A binder for this peptidylprolyl isomerase faces a mixed chemical problem: the site combines a pocket of aromatic and aliphatic side chains with a rim of charged and polar groups. Any loop that enters must cover nonpolar surface while finding partners for its own backbone. The structures and binding effects described here are all predicted by computation, and none is measured.

The target sequence is: MSLQIEVTQKGNGDREAKAGDNVSVHYRGALASNGEKFDASHDRSKPLAFKLGAGQAIQGWDQGISGMVVGEKRKLTIPPSLGYGNQKVGPIPAGSILGTNQTVIPV

The starting nanobody is: QVQLVESGGGLVQAGGSLRLSCAASGIDLLNFIMAWYRQDPGKQRALVARIDRFEKTDYDDSVKGRFTISRDNAKNTVHLQMNSLKPEDTAVYYCNALRIFLRVDYWGQGTQVTVSS

This is the structural model for those sequences.
């Protein structure tokens, strides 16, 4: 199973996020199997920042956030191989398919 | 700068207890999955106990019923209460903090626990 990418809202502006960029995202993460939320940036009152394409985030994010413009929303369905594999991570069971919704905001 | 500093290790006789502490600076522990790992010489670090932001815990089978992980968000600390210690619990213990979706986690420098028979 490969990464599934669905653009759910068109972004504004011309510049696409690319490898090497510092990006900030608002996001919601849930288990694909039952829709149960396990994390959201709004619960933390701030976006999550990282360097895209540098392995700082899970592979599904490095691949699925590449090419986003500011204001664009994407839903990603992330297979375990691009997420946490067979490793249990907090509320995320081993072998989980992750559902994430995120938008890129200006840095 | 993010720092995790462990304390509370030492030498203890079998059957005794120790309380390990992990104090964090530069991060708010509430936002992280916290864990204790152990490392034996020549081996990879192994999970001992884990606690998430909702205080849900997970333990290695060998320590269930003897060790308790807890967090104190007001003091930005995580603890491992180690009871009924056995010689096989001897190891270096490391505090770990992981943010979901990031693969870069933070580690302390470790604290030695030595349990004599």
């Amino acid at each position: 199973m490969s990464l599934q990418i669905e653009v759910t809202q068109k972004g504004n502006g011309d510049r696409e996020a690319k490898a090497g960029d510092n990006v900030s995202v608002h996001y919601r993460g849930a288990l694909a199997s039952n829709g149960e939320k396990f994390d959201a940036s709004h619960d933390r009152s701030k976006p999550l920042a990282f360097k895209l394409g540098a392995g700082q985030a899970i592979q599904g994010w490095d691949q699925g956030i590449s090419g986003m413009v500011v204001g664009e929303k994407r839903k990603l369905t992330i297979p375990p191989s691009l997420g946490y594999g067979n490793q249990k991570v907090g509320p995320i069971p081993a072998g989980s398919i992750l559902g994430t919704n995120q938008t890129v905001i200006p840095v | 700068q993010v720092q995790l500093v462990e304390s509370g290790g030492g030498l203890v006789q079998a059957g005794g207890s120790l309380r390990l502490s992990c104090a964090a600076s530069g991060i708010d522990l509430l936002n992280f999955i916290m864990a204790w790992y152990r490392q034996d010489p020549g081996k990879q670090r192994a999970l001992v106990a884990r606690i998430d932001r909702f205080e849900k815990t997970d333990y290695d089978d060998s320590v269930k019923g003897r060790f308790t992980i807890s967090r104190d968000n007001a003091k930005n600390t995580v603890h491992l209460q180690m009871n009924s210690l056995k010689p096989e619990d001897t190891a270096v213990y490391y505090c770990n903090a992981l943010r979901i979706f990031l693969r870069v986690d933070y580690w302390g420098q470790g604290t030695q626990v030595t349990v004599s028979s």

Numbering runs sequentially along each chain and follows no antibody scheme. The starting nanobody, the first baseline, inserts Phe101 of CDR3 among target Tyr27, Phe38, Ile58 and Trp61. Ile100 and Leu102 flank it, while CDR1 and CDR2 meet the rim. Every edit is made in the binder.

The sequence containing Arg50Lys/Asp58Arg/Arg103Ser is predicted to bind more loosely than the baseline. Its placement is uncertain, so only the old contacts offer clues. Binder Asp58 forms a salt bridge with target Lys88, which arginine could turn into repulsion, and serine offers less surface than Arg103 lays against target Ala57 and Ile58.

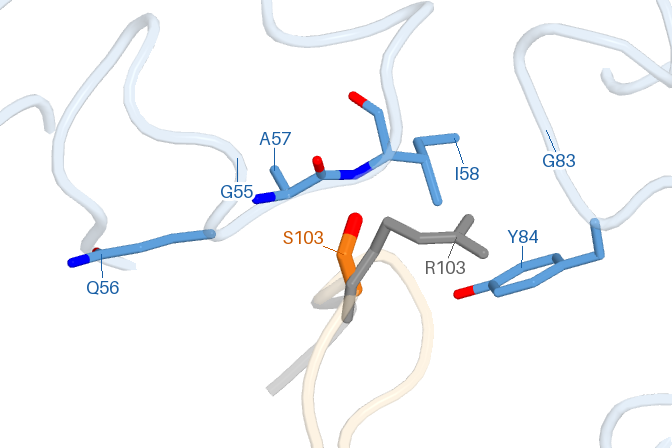
Arg103Ser is shown near target Gln56, Ala57 and Ile58, with the old side chain gray, the new one orange and target residues blue. In every panel, a dashed line is a polar contact in that particular model; a bond that most other predictions lack is treated as absent in the text.

The Asp52Thr/Leu98Arg/Phe101His mutant should bind less avidly than the baseline, and it has no reliable modelled structure. Binder Asp52 and Leu98 only graze the target, whereas Phe101 fills the pocket. Burying a polar imidazole there is a plausible cost, though the edits cannot be separated.

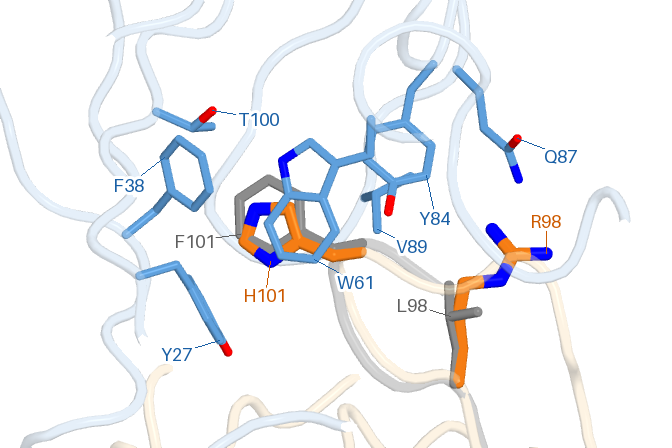
Phe101His and Leu98Arg are shown with target Tyr27, Phe38, Trp61 and Val89.

For Asn31Asp/Ile100Val, the predicted call is no difference. In CDR1, Asp31 replaces a hydrogen bond to target Arg44 with a salt bridge, while binder Arg53 loses its bridge to target Asp39. The shorter Val100 keeps target Phe38 but no longer reaches Pro91. Gains and losses may cancel, and the baseline stands.

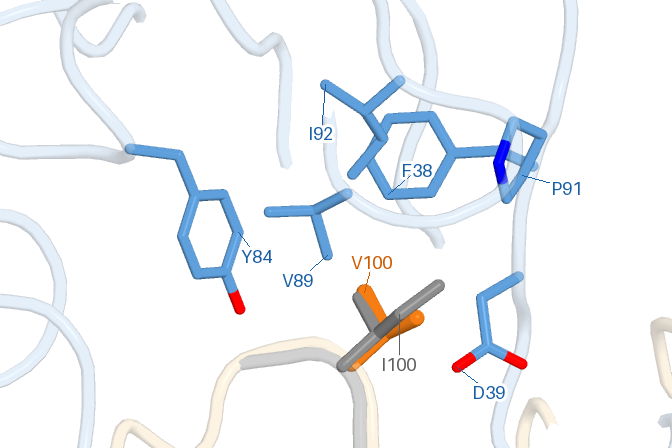
Ile100Val is shown with target Phe38, Pro91 and Ile92.

The sequence containing Phe32Val/Arg53Tyr/Leu98Ile is expected to bind about as tightly as the baseline and is not kept. Binder positions 32 and 98 contribute little contact before or after. In CDR2, Tyr53 rests against target Asp39, giving up arginine's salt bridge but also its like-charge approach to target Arg44. That bridge therefore seems dispensable.

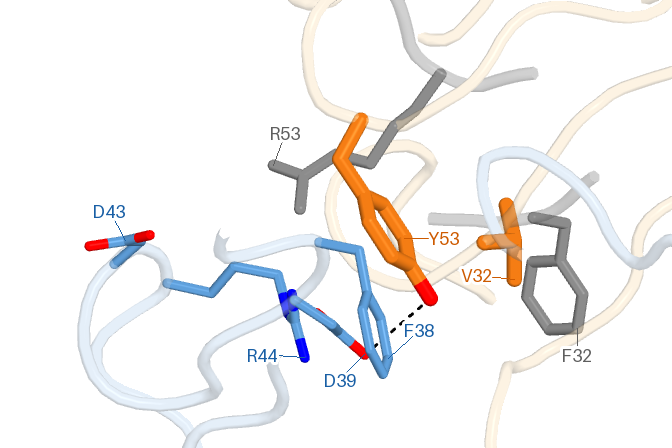
Arg53Tyr and Phe32Val are shown with target Asp39, Asp43 and Arg44.

The Asn31Arg/Phe101Asn mutant should bind less avidly than the baseline. Its geometry is unresolved, but both edits are chemically suspect: one puts a positive charge where Asn31 hydrogen-bonds to target Arg44, and the other offers a small amide to a nonpolar pocket.

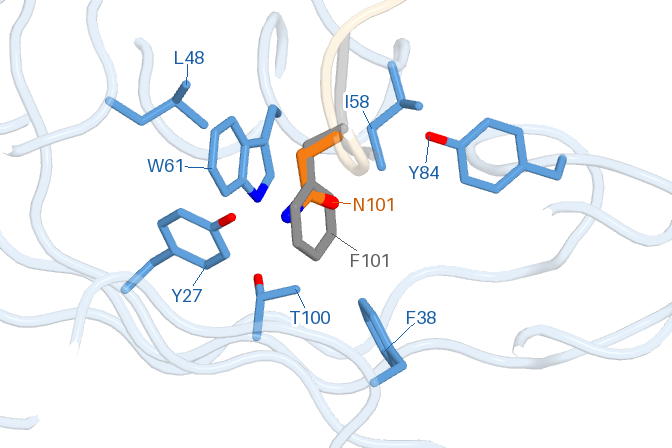
Phe101Asn is shown with target Tyr27, Phe38, Ile58 and Trp61.

For Asn31Glu/Asp58Trp/Ile100Arg, the computed call is worse, with no dependable binding mode. Trp58 cannot retain the salt bridge to target Lys88, and Arg100 brings charge to where isoleucine lies against target Phe38 and Pro91. Either could outweigh any attraction between Glu31 and target Arg44.

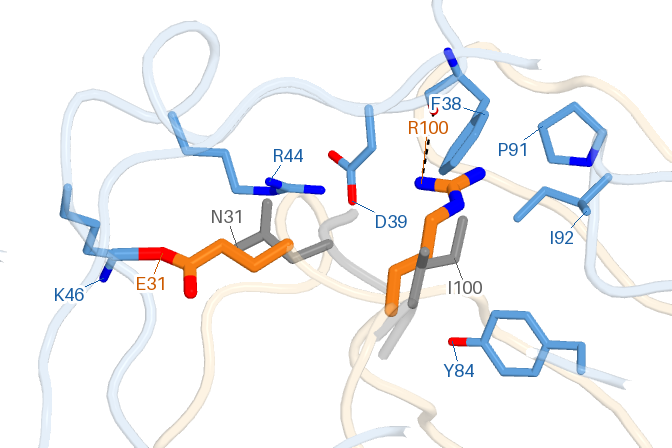
Ile100Arg and Asn31Glu are shown with target Phe38, Arg44 and Pro91.

The sequence containing Leu98Ala/Arg99Leu is predicted to bind more loosely. In the baseline, binder Leu98 brushes target Val89, and Arg99 leans on target Leu48 near the like charge of Arg44. Leucine might seem suited to that spot, so the old contacts do not explain the loss, and the new ones are uncertain.

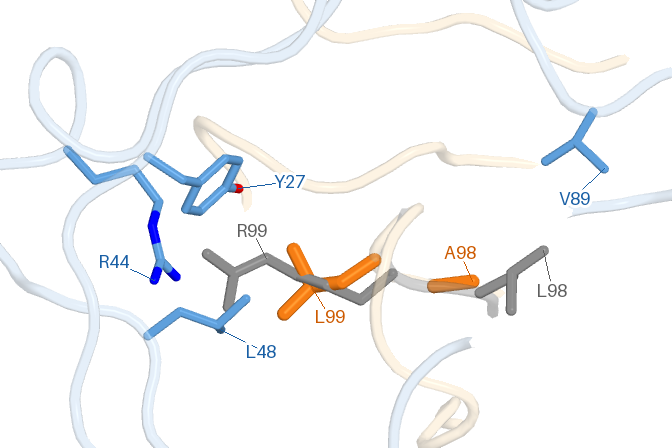
Arg99Leu and Leu98Ala are shown with target Arg44, Leu48 and Val89.

The Ile33Met/Arg53Gln mutant should bind much as the baseline does, although its poorly defined placement leaves that in doubt. Methionine preserves the nonpolar character that Ile33 presents to target Val89 and Gly90, while glutamine removes the charge between target Asp39 and Arg44. Neither edit is retained.

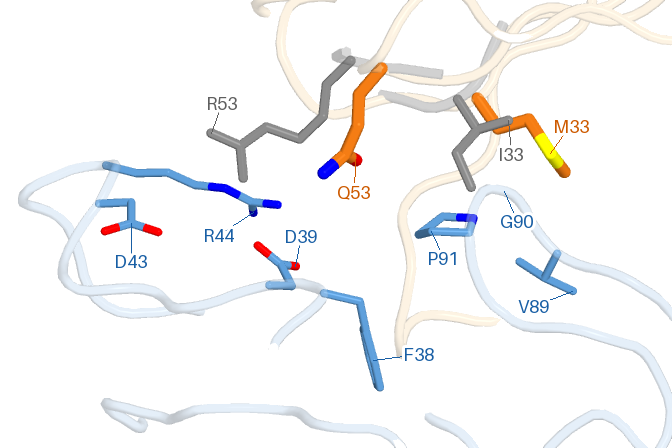
Arg53Gln and Ile33Met are shown with target Asp39, Arg44, Val89 and Gly90.

For Phe32Ala/Leu102Ser/Arg103Asp, the predicted call is worse, and the complex cannot be modelled with confidence. Binder Phe32 has no lasting target contact, but Leu102 covers target Leu48, Phe50 and Ala57, with Arg103 alongside. Short polar replacements probably leave this patch poorly covered.

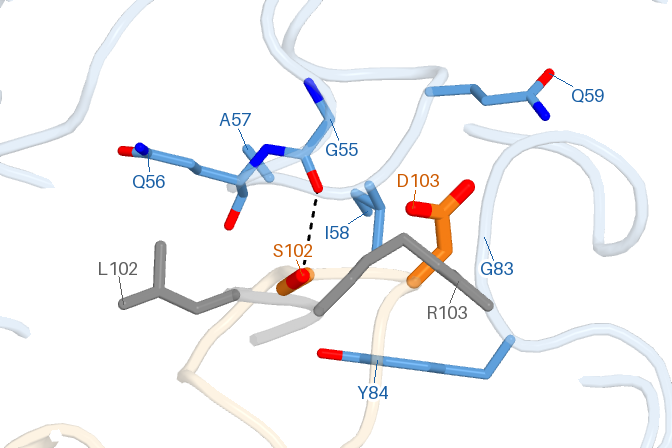
Leu102Ser and Arg103Asp are shown with target Gln56, Ala57 and Ile58.

The sequence containing Asp58Asn/Phe101Thr is expected to bind more loosely, again without a trustworthy structure. Asparagine removes the charge paired with target Lys88, and threonine is probably too short and polar to replace the ring in the pocket.

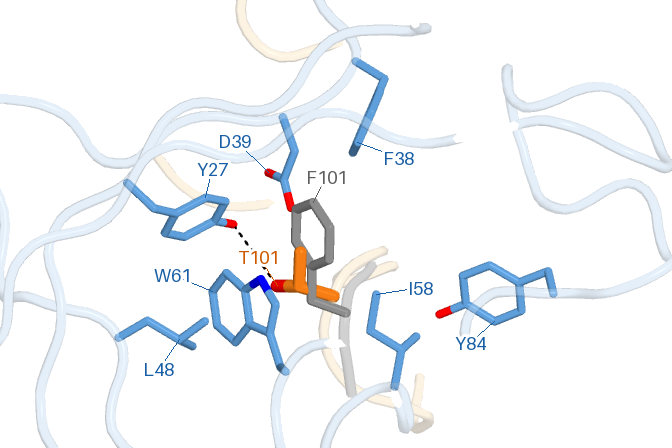
Phe101Thr is shown with target Tyr27, Phe38, Ile58 and Trp61.

The Arg53Ile/Phe101Leu/Arg103Asn mutant should bind far more avidly and becomes the baseline. Leu101 keeps the ring's pocket contacts except target Gly29, along with its backbone hydrogen bonds to target Ile58 and Tyr84. Asn103 trades arginine's contacts at target Gln56, Ala57 and Ile58 for a hydrogen bond to Tyr84, and Ile53 settles against target Asp39 and Ala40. The nanobody shifts, bringing its Leu30, Ile33 and Phe54 against target His42, Pro91 and Lys37, respectively. Better seating and less repulsion near target Arg44 may explain the gain, but no single edit can be credited.

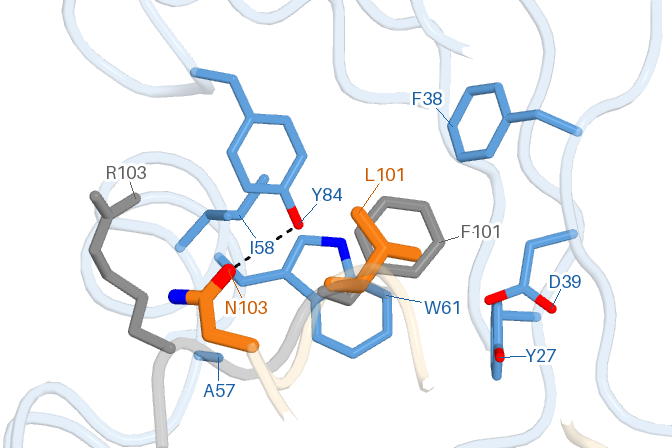
Phe101Leu and Arg103Asn are shown with target Tyr27, Phe38, Trp61 and Tyr84.

For Ile100Val/Leu101Ala, the computed call is worse. Ala101 still touches target Tyr27 and Trp61 but loses side-chain contact with Phe38, Ile58 and Thr100, while Val100 lets go of target Pro91. New backbone hydrogen bonds to target Asp39 apparently cannot compensate for an underfilled pocket.

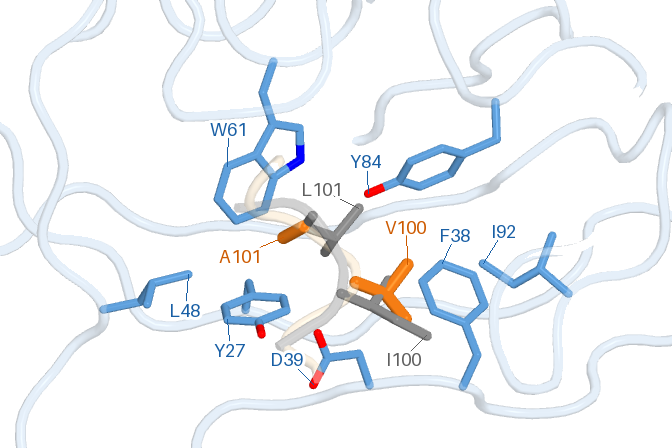
Leu101Ala and Ile100Val are shown with target Tyr27, Phe38, Asp39 and Trp61.

The sequence containing Leu30Tyr/Leu101Gln is predicted to bind far more loosely. Tyr30 abandons leucine's contacts with target His42 and Arg44 for Ser45. Gln101 keeps its backbone bond to target Ile58 but, like alanine, nestles only against Tyr27 and Trp61, suggesting that length cannot substitute for nonpolar character.

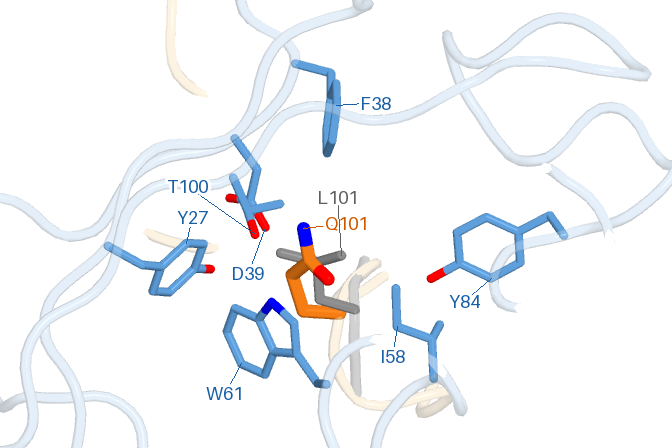
Leu101Gln is shown with target Tyr27, Phe38, Ile58 and Trp61.

The Ile100Leu/Leu102Met mutant should bind more avidly and is carried forward as the baseline. Leu100 meets the same target residues as isoleucine: Phe38, Tyr84, Pro91 and Ile92. The longer, flexible Met102 keeps target Leu48, Phe50 and Ala57 and adds Gln56, while binder Arg50 gains a hydrogen bond to the target Gly90 backbone. A closer fit on either side of the pocket is the likely explanation.

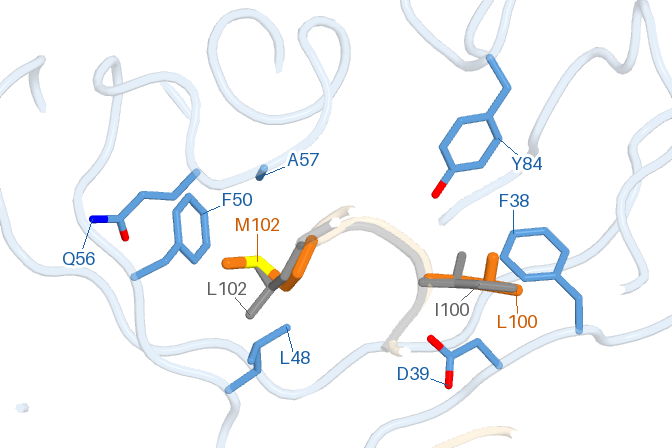
Ile100Leu and Leu102Met are shown with target Phe38, Leu48, Phe50 and Tyr84.

For Leu30Phe/Leu98Tyr, the predicted call is far worse. Phe30 moves from target His42 to Ser45, as tyrosine did, and Tyr98 exchanges contact with target Val89 for a glancing approach to Gly90. CDR2 also loses its hold on target Ala40 and its bond to Gly90, suggesting that the added bulk unseats neighbouring loops.

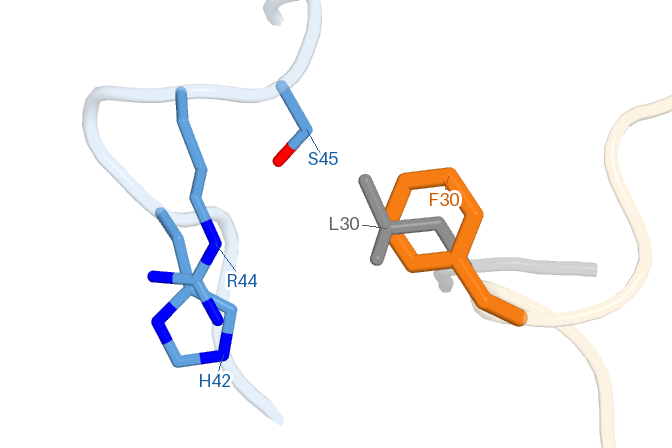
Leu30Phe is shown with target His42, Arg44 and Ser45.

The sequence containing Ile33Tyr/Leu101Tyr is expected to bind far more loosely. Tyr101 reaches further, adding target Gly29 and Leu98 and a hydrogen bond to the Gly99 backbone. Tyr33 keeps target Pro91 and bonds to the Phe38 backbone. Yet CDR2 loses contacts, including the salt bridge from binder Lys56 to target Glu36. The rings may win local contacts at the expense of overall fit.

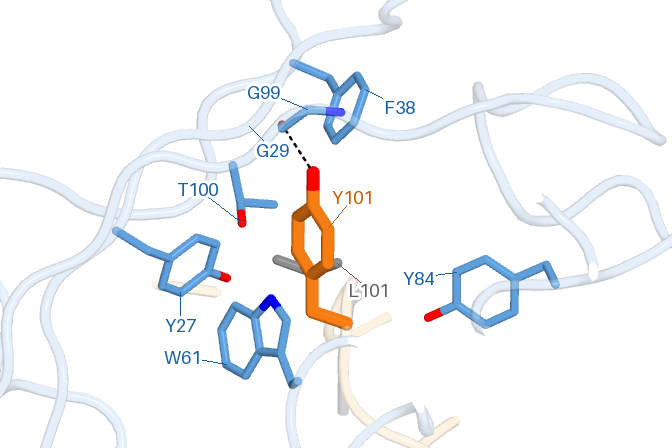
Leu101Tyr is shown with target Tyr27, Gly29, Trp61 and Gly99.

The Leu30Ile/Phe54Arg/Leu100Arg mutant should bind far less avidly, and its placement is unreliable. In the baseline, Leu30 touches target His42, Phe54 lies along target Lys37 to Ala40, and Leu100 covers the patch around target Phe38 and Pro91. Putting charges on the latter two surfaces is a plausible cause.

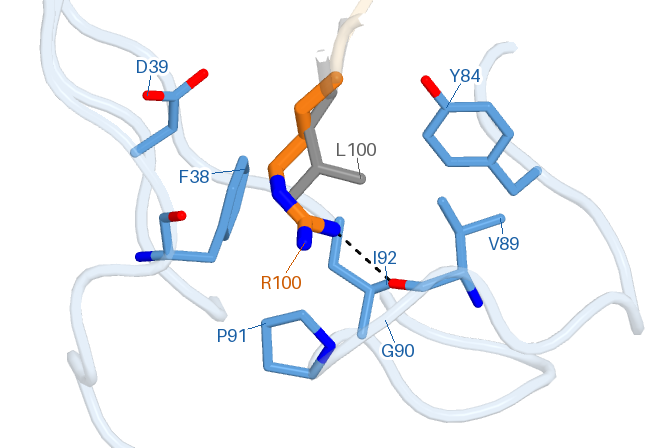
Leu100Arg is shown with target Phe38, Tyr84, Pro91 and Ile92.

For Asn31Asp/Arg99Lys, the computed call is better, and both edits are kept. Lys99 rests on target Leu48 as arginine did, Asp31 merely skims target His42 where asparagine brushed more of that loop, and binder Arg50 loses its bond to target Gly90. These contacts do not account for the gain.

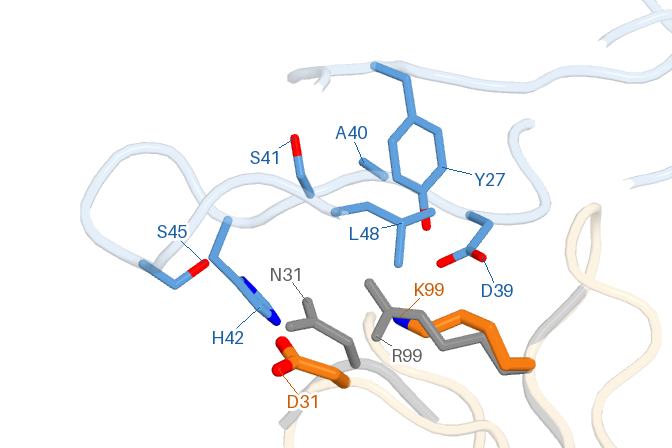
Arg99Lys and Asn31Asp are shown with target Asp39, His42 and Leu48.

This design is the best overall, with a confidently modelled interface and far stronger predicted binding than the start. It carries Asn31Asp/Arg53Ile/Arg99Lys/Ile100Leu/Phe101Leu/Leu102Met/Arg103Asn.

Its sequence is: QVQLVESGGGLVQAGGSLRLSCAASGIDLLDFIMAWYRQDPGKQRALVARIDIFEKTDYDDSVKGRFTISRDNAKNTVHLQMNSLKPEDTAVYYCNALKLLMNVDYWGQGTQVTVSS

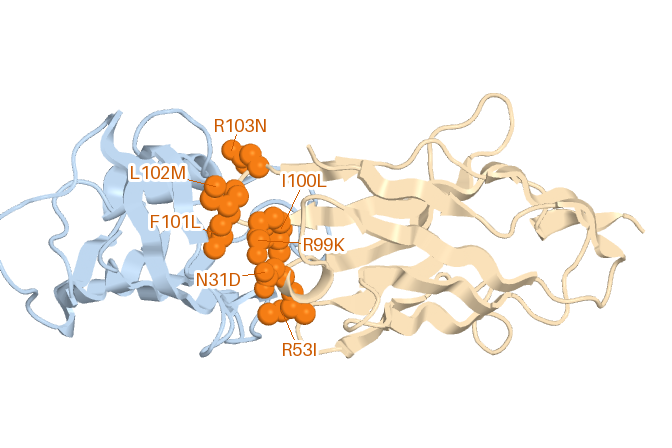
The final complex is shown with the target pale blue, the binder pale orange and side chains that differ from the start as orange spheres.

The predictions favor a nonpolar CDR3 tip, with the caveat that edits are always tested in combination. Binder position 101 carries the centre, with leucine filling the pocket of target Tyr27, Phe38, Ile58 and Trp61 while its backbone bonds to Ile58 and Tyr84. Leucine at 100 and methionine at 102 cover the adjoining patches, with lysine at 99 against target Leu48. At the rim, the favored binder has nonpolar Ile53 and Phe54 along the target's Lys37 to Ala40 stretch, Lys56 paired with target Glu36, and aliphatic residues at 30, 33 and 98. The changes to avoid are small or polar side chains at 101 and 102, tyrosine at 101, arginine at 54 or 100, and aromatic bulk at 30, 33 or 98, all of which appear only in designs predicted to bind more weakly.